A tyrosine sits in the middle of this binding site, in a loop leading into a strand, with a helix nearby. It belongs to a glutaredoxin-like protein from Acidobacteriota, and the binder is a nanobody. Every structure and every statement about binding here comes from computational prediction rather than measurement.

Target sequence (possibly one domain of the protein): MEVKVYGTSWCEDTQRTLKQLSGFGVAYEYIDIEQDTEAARWVREQNGGKQRTPTLEVGGQILSVPDEEELESVLREKGFMA

Starting nanobody: QVQLQESGGGLVQAGGSLRLSCAASGRTLSDLNVAWFRQTPGKEREFVAAILKIADLRLYADSVKGRLTISRGNAKNTVSLQMNVLKPDDTAVYYCAAHDPSYPGGYQYWGQGTQVTVSS

Backbone model:
Amino acid sequence: MEVKVYGTSWCEDTQRTLKQLSGFGVAYEYIDIEQDTEAARWVREQNGGKQRTPTLEVGGQILSVPDEEELESVLREKGFMA
Amino acid sequence: QVQLQESGGGLVQAGGSLRLSCAASGRTLSDLNVAWFRQTPGKEREFVAAILKIADLRLYADSVKGRLTISRGNAKNTVSLQMNVLKPDDTAVYYCAAHDPSYPGGYQYWGQGTQVTVSS
């Protein structure tokens, strides 16, 4: 069970999400979709054809551009934080 | 077995600079997400900065942005934290931590910590 973050290094929302995860002490895999065309396609498939970043997979649940409250809530629900 | 060891801590006057280093054995740090955390007595560990395996993406806590620079020294298997314009509030034990993104959970590898003390 893991946390994956699909995004781009220049996307401010992606950076904010990565900082939030790091601040919680939650380990994650970061996938740069500019370097991974299959991951970029997968992101579009999750978002009605749009390349929305960040798109996260948190314990199997997909989150598209979550705000801080939504991400924290899902992390607690899935057991990544108390 | 992976071991991380911090160095470079010490006493410095406010406005001064220090360079922390995290050296590793047992694993190559360029294969890992590496982060610095800090902790003051009675408080929870606080994220400071990270450098990610993918694209060497650098992340900084808002409280240190613009003053700190994280970098890799791949030839020496190190990650360094250059700390400038230090403030008394930066006083803490600084920990290097590393995370293999292929494995779930939190950071798997931690150093022992190095004390940074910033006097006014």
């Amino acid at each position: 069970m893991e946390v994956k973050v699909y995004g781009t290094s220049w996307c401010e929302d992606t950076q904010r999400t990565l900082k939030q995860l790091s601040g919680f002490g939650v380990a994650y895999e970061y996938i740069d979709i500019e370097q991974d065309t299959e991951a970029a396609r997968w992101v579009r498939e999750q978002n009605g054809g749009k390349q929305r970043t960040p798109t996260l997979e948190v314990g199997g649940q997909i989150l598209s551009v979550p705000d801080e409250e939504e991400l924290e809530s899902v992390l607690r629900e899935k057991g990544f934080m108390a | 077995q992976v071991q991380l060891q911090e160095s470079g801590g010490g006493l410095v006057q406010a406005g001064g600079s220090l360079r922390l280093s995290c050296a590793a054995s047992g694993r190559t740090l360029s294969d890992l997400n590496v982060a610095w955390f800090r902790q003051t007595p009675g408080k929870e560990r606080e994220f400071v900065a990270a450098i990610l395996k993918i694209a060497d993406l650098r992340l900084y806590a808002d409280s240190v942005k613009g003053r700190l620079t994280i970098s890799r020294g791949n030839a020496k298997n190190t990650v360094s934290l250059q700390m400038n314009v230090l403030k008394p509030d930066d006083t803490a034990v600084y920990y290097c931590a590393a995370h293999d993104p292929s494995y779930p959970g939190g950071y798997q590898y931690w150093g022992q910590g190095t004390q940074v003390t910033v006097s006014s």

Numbering is sequential along each chain, without an antibody numbering scheme. Initially, the nanobody's Asn33 and His99 hydrogen-bond to the backbone of that target tyrosine, Tyr28. Its CDR2 loop covers target Tyr30 and reaches the helix, where framework Asp62 forms a salt bridge with target Lys19. Each candidate makes one nanobody substitution in the current lead, beginning with the starting design.

## Candidate 1: Ala55 to Glu

Ala55 in CDR2 only grazes target Asp32 and Gln35. With Glu, the nanobody is predicted to bind more weakly, and the substitution is dropped. No reliable pose emerges, perhaps because the new carboxylate repels Asp32.

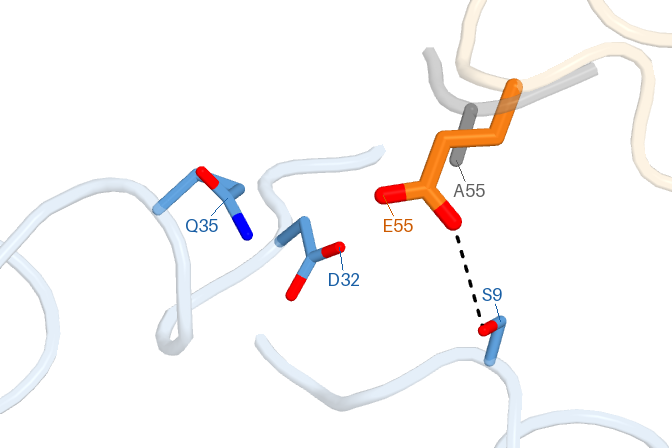
Ala55 to Glu near target Ser9, Asp32 and Gln35, with the old side chain gray, the new one orange and target residues blue. Only one of the repeated predictions is pictured each time, with dashes for its possible hydrogen bonds; the text counts only contacts that most of the models share.

## Candidate 2: His99 to Val

His99 in CDR3 lies against target Ala27 and hydrogen-bonds to the Tyr28 backbone. Val leaves predicted binding essentially unchanged, so His stays. Val keeps the Ala27 contact without the bond, while nanobody Tyr107 reaches target Gly25 and Pro104 leaves target Glu2. These changes may offset one another.

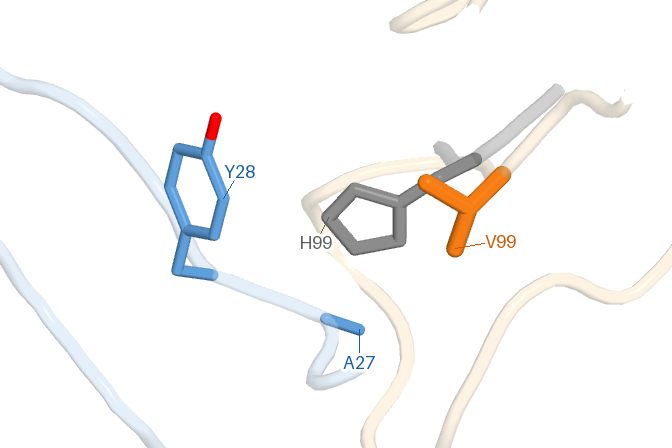
His99 to Val beside target Ala27 and Tyr28.

## Candidate 3: Pro101 to Asn

Pro101 in CDR3 rests on target Glu29. Asn is predicted to stabilize the complex greatly, and becomes part of the current lead. It touches both Tyr28 and Glu29. Nanobody Leu59 and Tyr107 also gain contacts with target Gln15 and Gly25 respectively, while Pro104 leaves Glu2. A small polar residue in place of rigid proline may let the loop settle better.

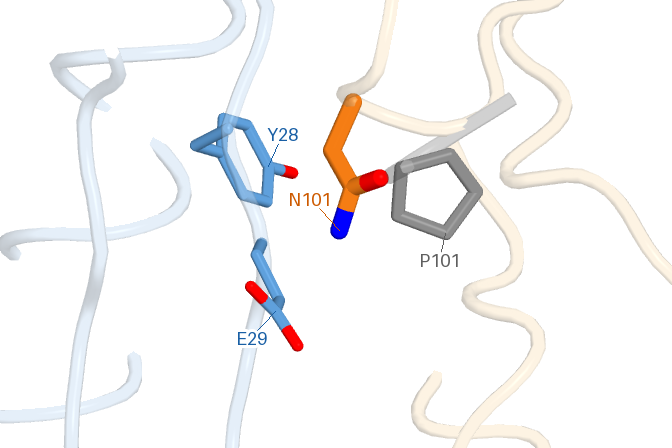
Pro101 to Asn beside target Tyr28 and Glu29.

## Candidate 4: Ile54 to Val

Ile54 in CDR2 contacts target Tyr30. The Val version is predicted to bind more tightly and is carried forward. The same contact remains, leaving the gain unexplained, though a shorter hydrophobic side chain may fit more comfortably.

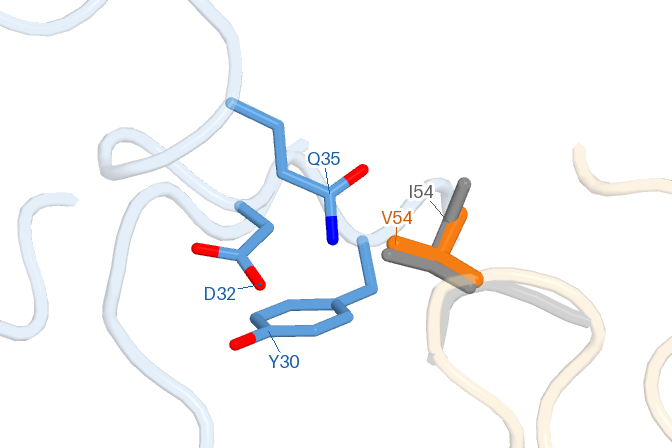
Ile54 to Val near target Tyr30, Asp32 and Gln35.

## Candidate 5: Asn101 to Met

In the current lead, Asn101 touches target Glu29. Met is predicted to destabilize the complex severely, so Asn remains. Met also reaches Glu29, but nanobody His99 loses its packing against Tyr28. A long nonpolar chain may suit the acidic neighbor poorly and disturb the loop.

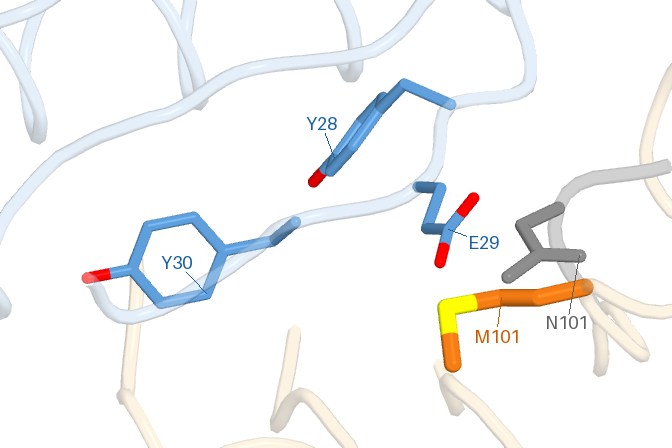
Asn101 to Met near target Tyr28, Glu29 and Tyr30.

## Candidate 6: Tyr107 to Ser

Tyr107 in CDR3 lies over target Gly25. With Ser, the nanobody is predicted to bind far more weakly, and Tyr is kept. The variant has no dependable pose. Glycine leaves its backbone exposed, offering a surface that a ring can probably cover and serine cannot.

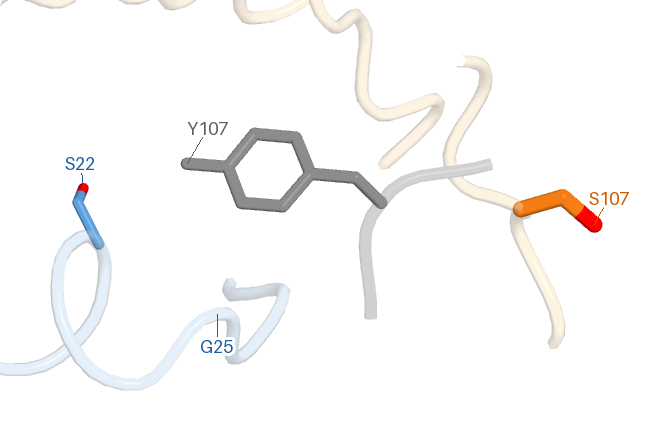
Tyr107 to Ser near target Ser22 and Gly25, with the variant overlaid on the earlier pose.

## Candidate 7: His99 to Tyr

His99 now leans on target Ala27 and Tyr28. Tyr is predicted to stabilize the complex and joins the current lead. It keeps both contacts and hydrogen-bonds to the Tyr28 backbone. Nanobody Ser102 gains a bond to the Ala27 backbone and Pro104 meets target Phe80, although Leu59 leaves Gln15. The larger ring seems to help seat CDR3.

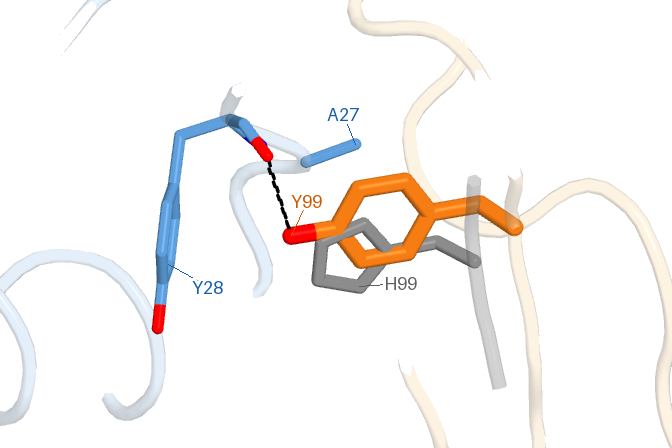
His99 to Tyr beside target Ala27 and Tyr28.

## Candidate 8: Ser102 to Asp

Ser102 in CDR3 touches target Glu2 and Tyr28 and hydrogen-bonds to the backbones of Val3 and Ala27. Asp makes little difference to predicted binding and is not adopted. It holds no persistent contact, and nanobody Pro104 and Tyr107 lose theirs, while Asn101 regains Glu29. The contacts do not explain why so much loss is tolerated.

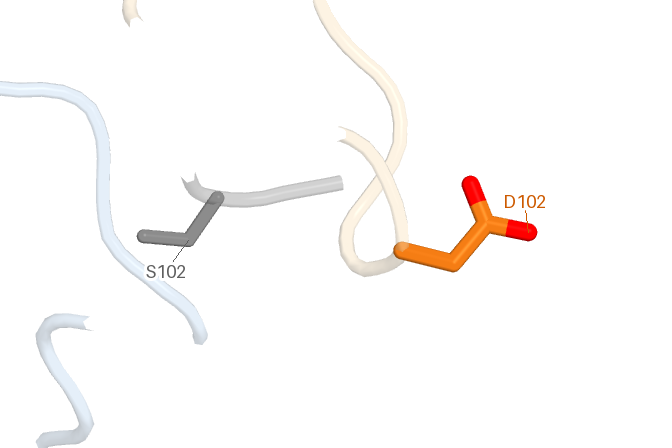
Ser102 to Asp, with the earlier nanobody overlaid on the new pose.

## Candidate 9: Tyr107 to Met

Tyr107 still covers target Gly25. Met is predicted to destabilize the complex and is set aside. It makes no lasting contact, and nanobody Lys65 comes near the like-charged target Lys19. Together with the Ser result, this suggests that the flat ring matters beyond hydrophobicity alone.

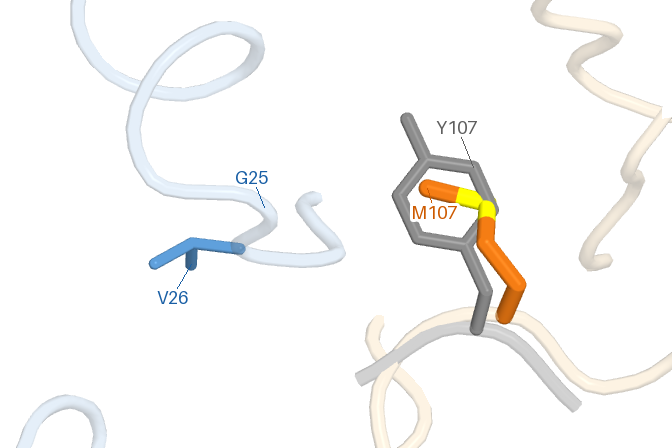
Tyr107 to Met near target Gly25 and Val26.

## Candidate 10: Asn33 to Ala

Asn33 in CDR1 now only brushes target Tyr28. The Ala variant is predicted to bind more weakly, so Asn stays. Ala has no consistent target contact. So faint an interaction hardly explains the loss, though Asn may also support neighboring loops.

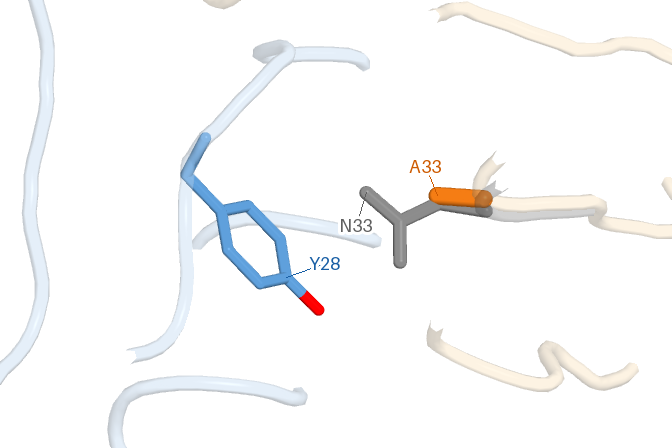
Asn33 to Ala near target Tyr28.

## Candidate 11: Leu59 to Phe

Leu59 in CDR2 sits against Leu18 of the target helix. Phe is predicted to destabilize the complex substantially and is discarded. The ring touches Gln15, Leu18 and Lys19, but nanobody Ser102 loses Glu2 and its bonds to the target backbone. Extra bulk at the helix may pull CDR3 out of position.

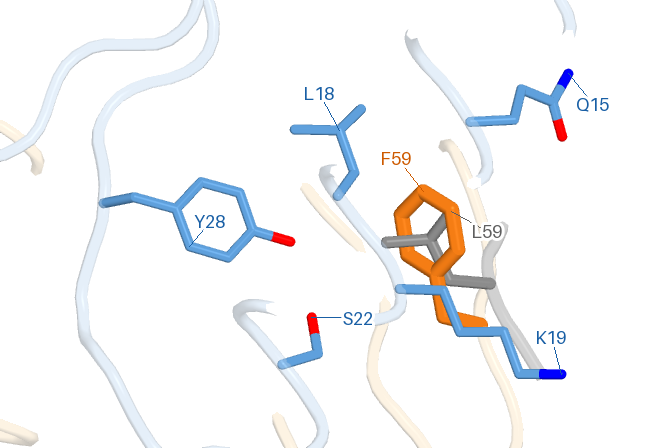
Leu59 to Phe among target Gln15, Leu18, Lys19, Ser22 and Tyr28.

## Candidate 12: Tyr99 to Gly

Tyr99 covers target Ala27 and Tyr28 and bonds to the latter's backbone. With Gly, the nanobody is predicted to bind much more weakly, so Tyr remains. Gly keeps no regular contact, and nanobody Ser102 again loses Glu2 and its hydrogen bonds. Removing the side chain probably leaves a gap and loosens the loop.

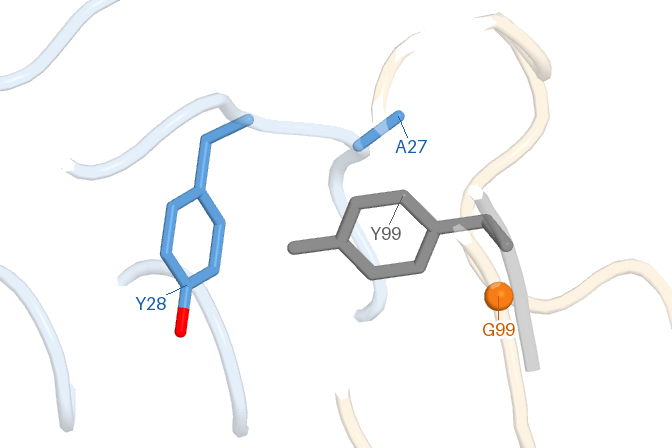
Tyr99 to Gly beside target Ala27 and Tyr28.

## Candidate 13: Tyr103 to Ser

Tyr103 in CDR3 skims target Met1 and Phe80. The Ser variant is predicted to bind more tightly and becomes the current lead. Ser lightly touches those residues and Ala27, while nanobody Pro104 now packs against Met1. Removing an underused ring may let the loop move closer.

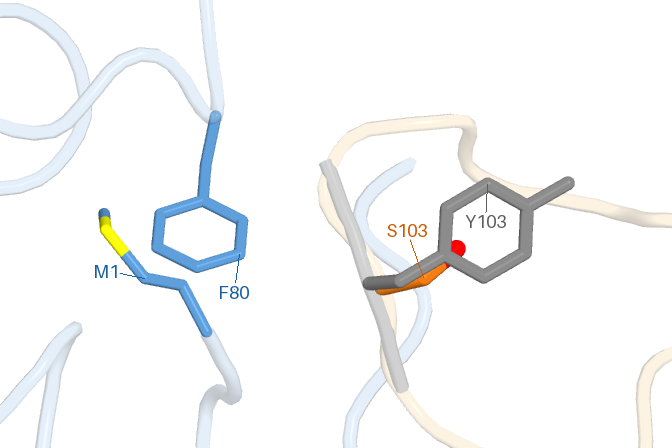
Tyr103 to Ser near target Met1 and Phe80.

## Candidate 14: Leu59 to Gly

Leu59 here contacts target Leu18 and Lys19. Gly is predicted to destabilize the complex sharply, and Leu is retained. No convincing pose is found, which suggests that hydrophobic packing against the helix anchors the nanobody.

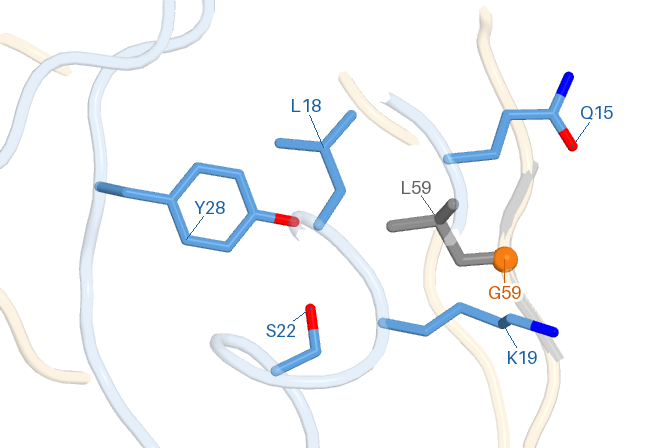
Leu59 to Gly near target Leu18, Lys19 and Tyr28, with the variant overlaid on the earlier pose.

## Candidate 15: Tyr99 to Gly

This substitution recurs with Ser103 present, and Tyr99 still engages target Ala27 and Tyr28. The variant is again predicted to bind far more weakly and is dropped. The same contacts vanish at nanobody positions 99 and 102. Gains by Phe47, Leu59 and Asn101, on target Lys19, Gln15 and Glu29 respectively, apparently cannot compensate.

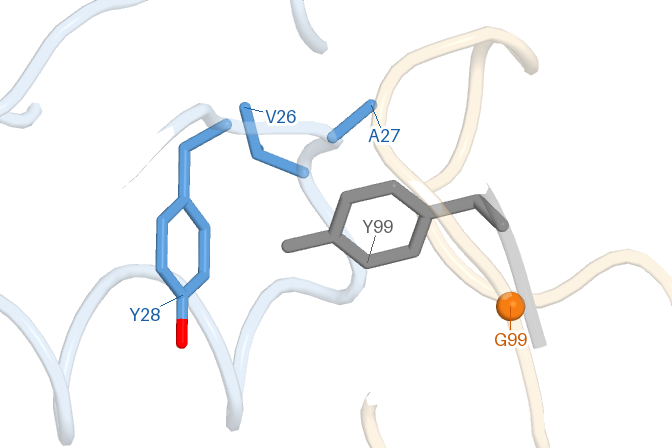
Tyr99 to Gly near target Val26, Ala27 and Tyr28.

## Candidate 16: Ser102 to Asn

Ser102 retains its contacts with target Glu2, Val3, Ala27 and Tyr28. Asn is predicted to destabilize the complex, so Ser stays. Asn merely grazes target Met1. Nanobody Pro104 leaves Met1 and Phe80, while Tyr99 reaches Met1 and Asn101 reaches Glu29. Serine's small size may permit its backbone bonds, but Asp loses them too without penalty, so the cause remains uncertain.

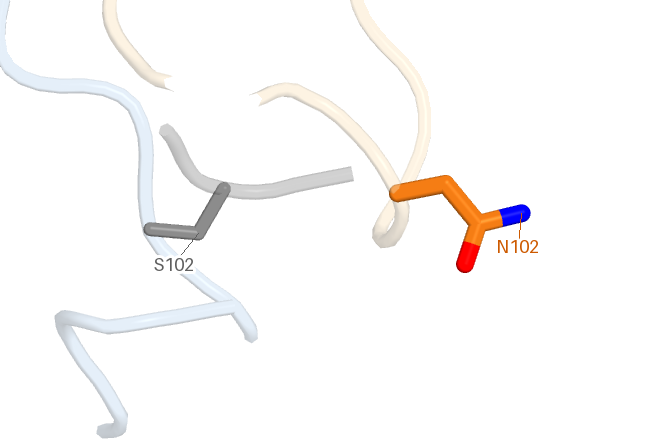
Ser102 to Asn, with the earlier nanobody overlaid on the new pose.

## Candidate 17: Leu59 to Asn

Leu59 rests on target Leu18 and Lys19. With Asn, the nanobody is predicted to bind much more weakly, and the current lead stands. Asn touches Lys19 and hydrogen-bonds to its backbone and to target Ser22, but the pose shifts. Nanobody Leu52 trades Tyr28 and Tyr30 for Leu18, and Val54 replaces Leu57 against target Ser9. Polar bonds seem a poor exchange for leucine's nonpolar fit.

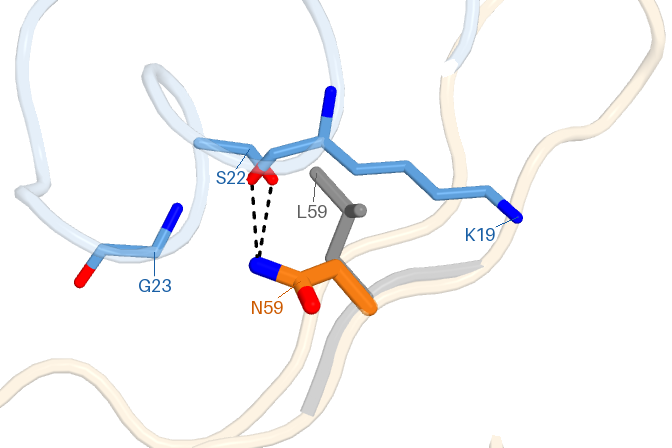
Leu59 to Asn near target Lys19, Ser22 and Gly23, with the earlier nanobody overlaid on the new pose.

## What the predictions favor

The best design overall is candidate 13, combining Ile54 to Val, His99 to Tyr, Pro101 to Asn and Tyr103 to Ser. It has a confidently modelled interface and is predicted to bind far more tightly than the start.

Final nanobody: QVQLQESGGGLVQAGGSLRLSCAASGRTLSDLNVAWFRQTPGKEREFVAAILKVADLRLYADSVKGRLTISRGNAKNTVSLQMNVLKPDDTAVYYCAAYDNSSPGGYQYWGQGTQVTVSS

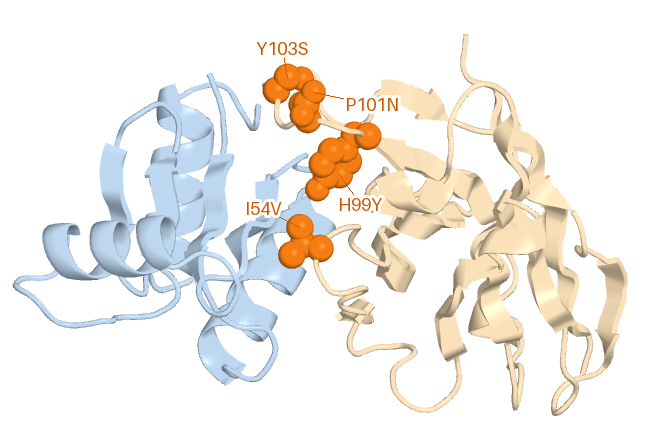
The whole final complex, with the target pale blue, the nanobody pale orange and the changed side chains as orange spheres.

The predictions favor Tyr at nanobody position 99, against target Ala27 and Tyr28, and another at 107, over Gly25. At the helix, Leu59 outperforms bulkier, smaller and polar alternatives. Nanobody Leu52, Val54 and Leu57 cover target Tyr30, while Phe37, Phe47 and Asp62 supply framework contacts that no candidate varies.

Within CDR3, small polar residues are favored: Asn101, despite its intermittent contacts, Ser103, and Ser102 against the target backbone, though Asp is tolerated there. Asn33 is also worth keeping. The predictions argue against Glu at 55 near target Asp32, Pro or Met at 101, Asn at 102, and stripping the side chains from 59, 99 or 107.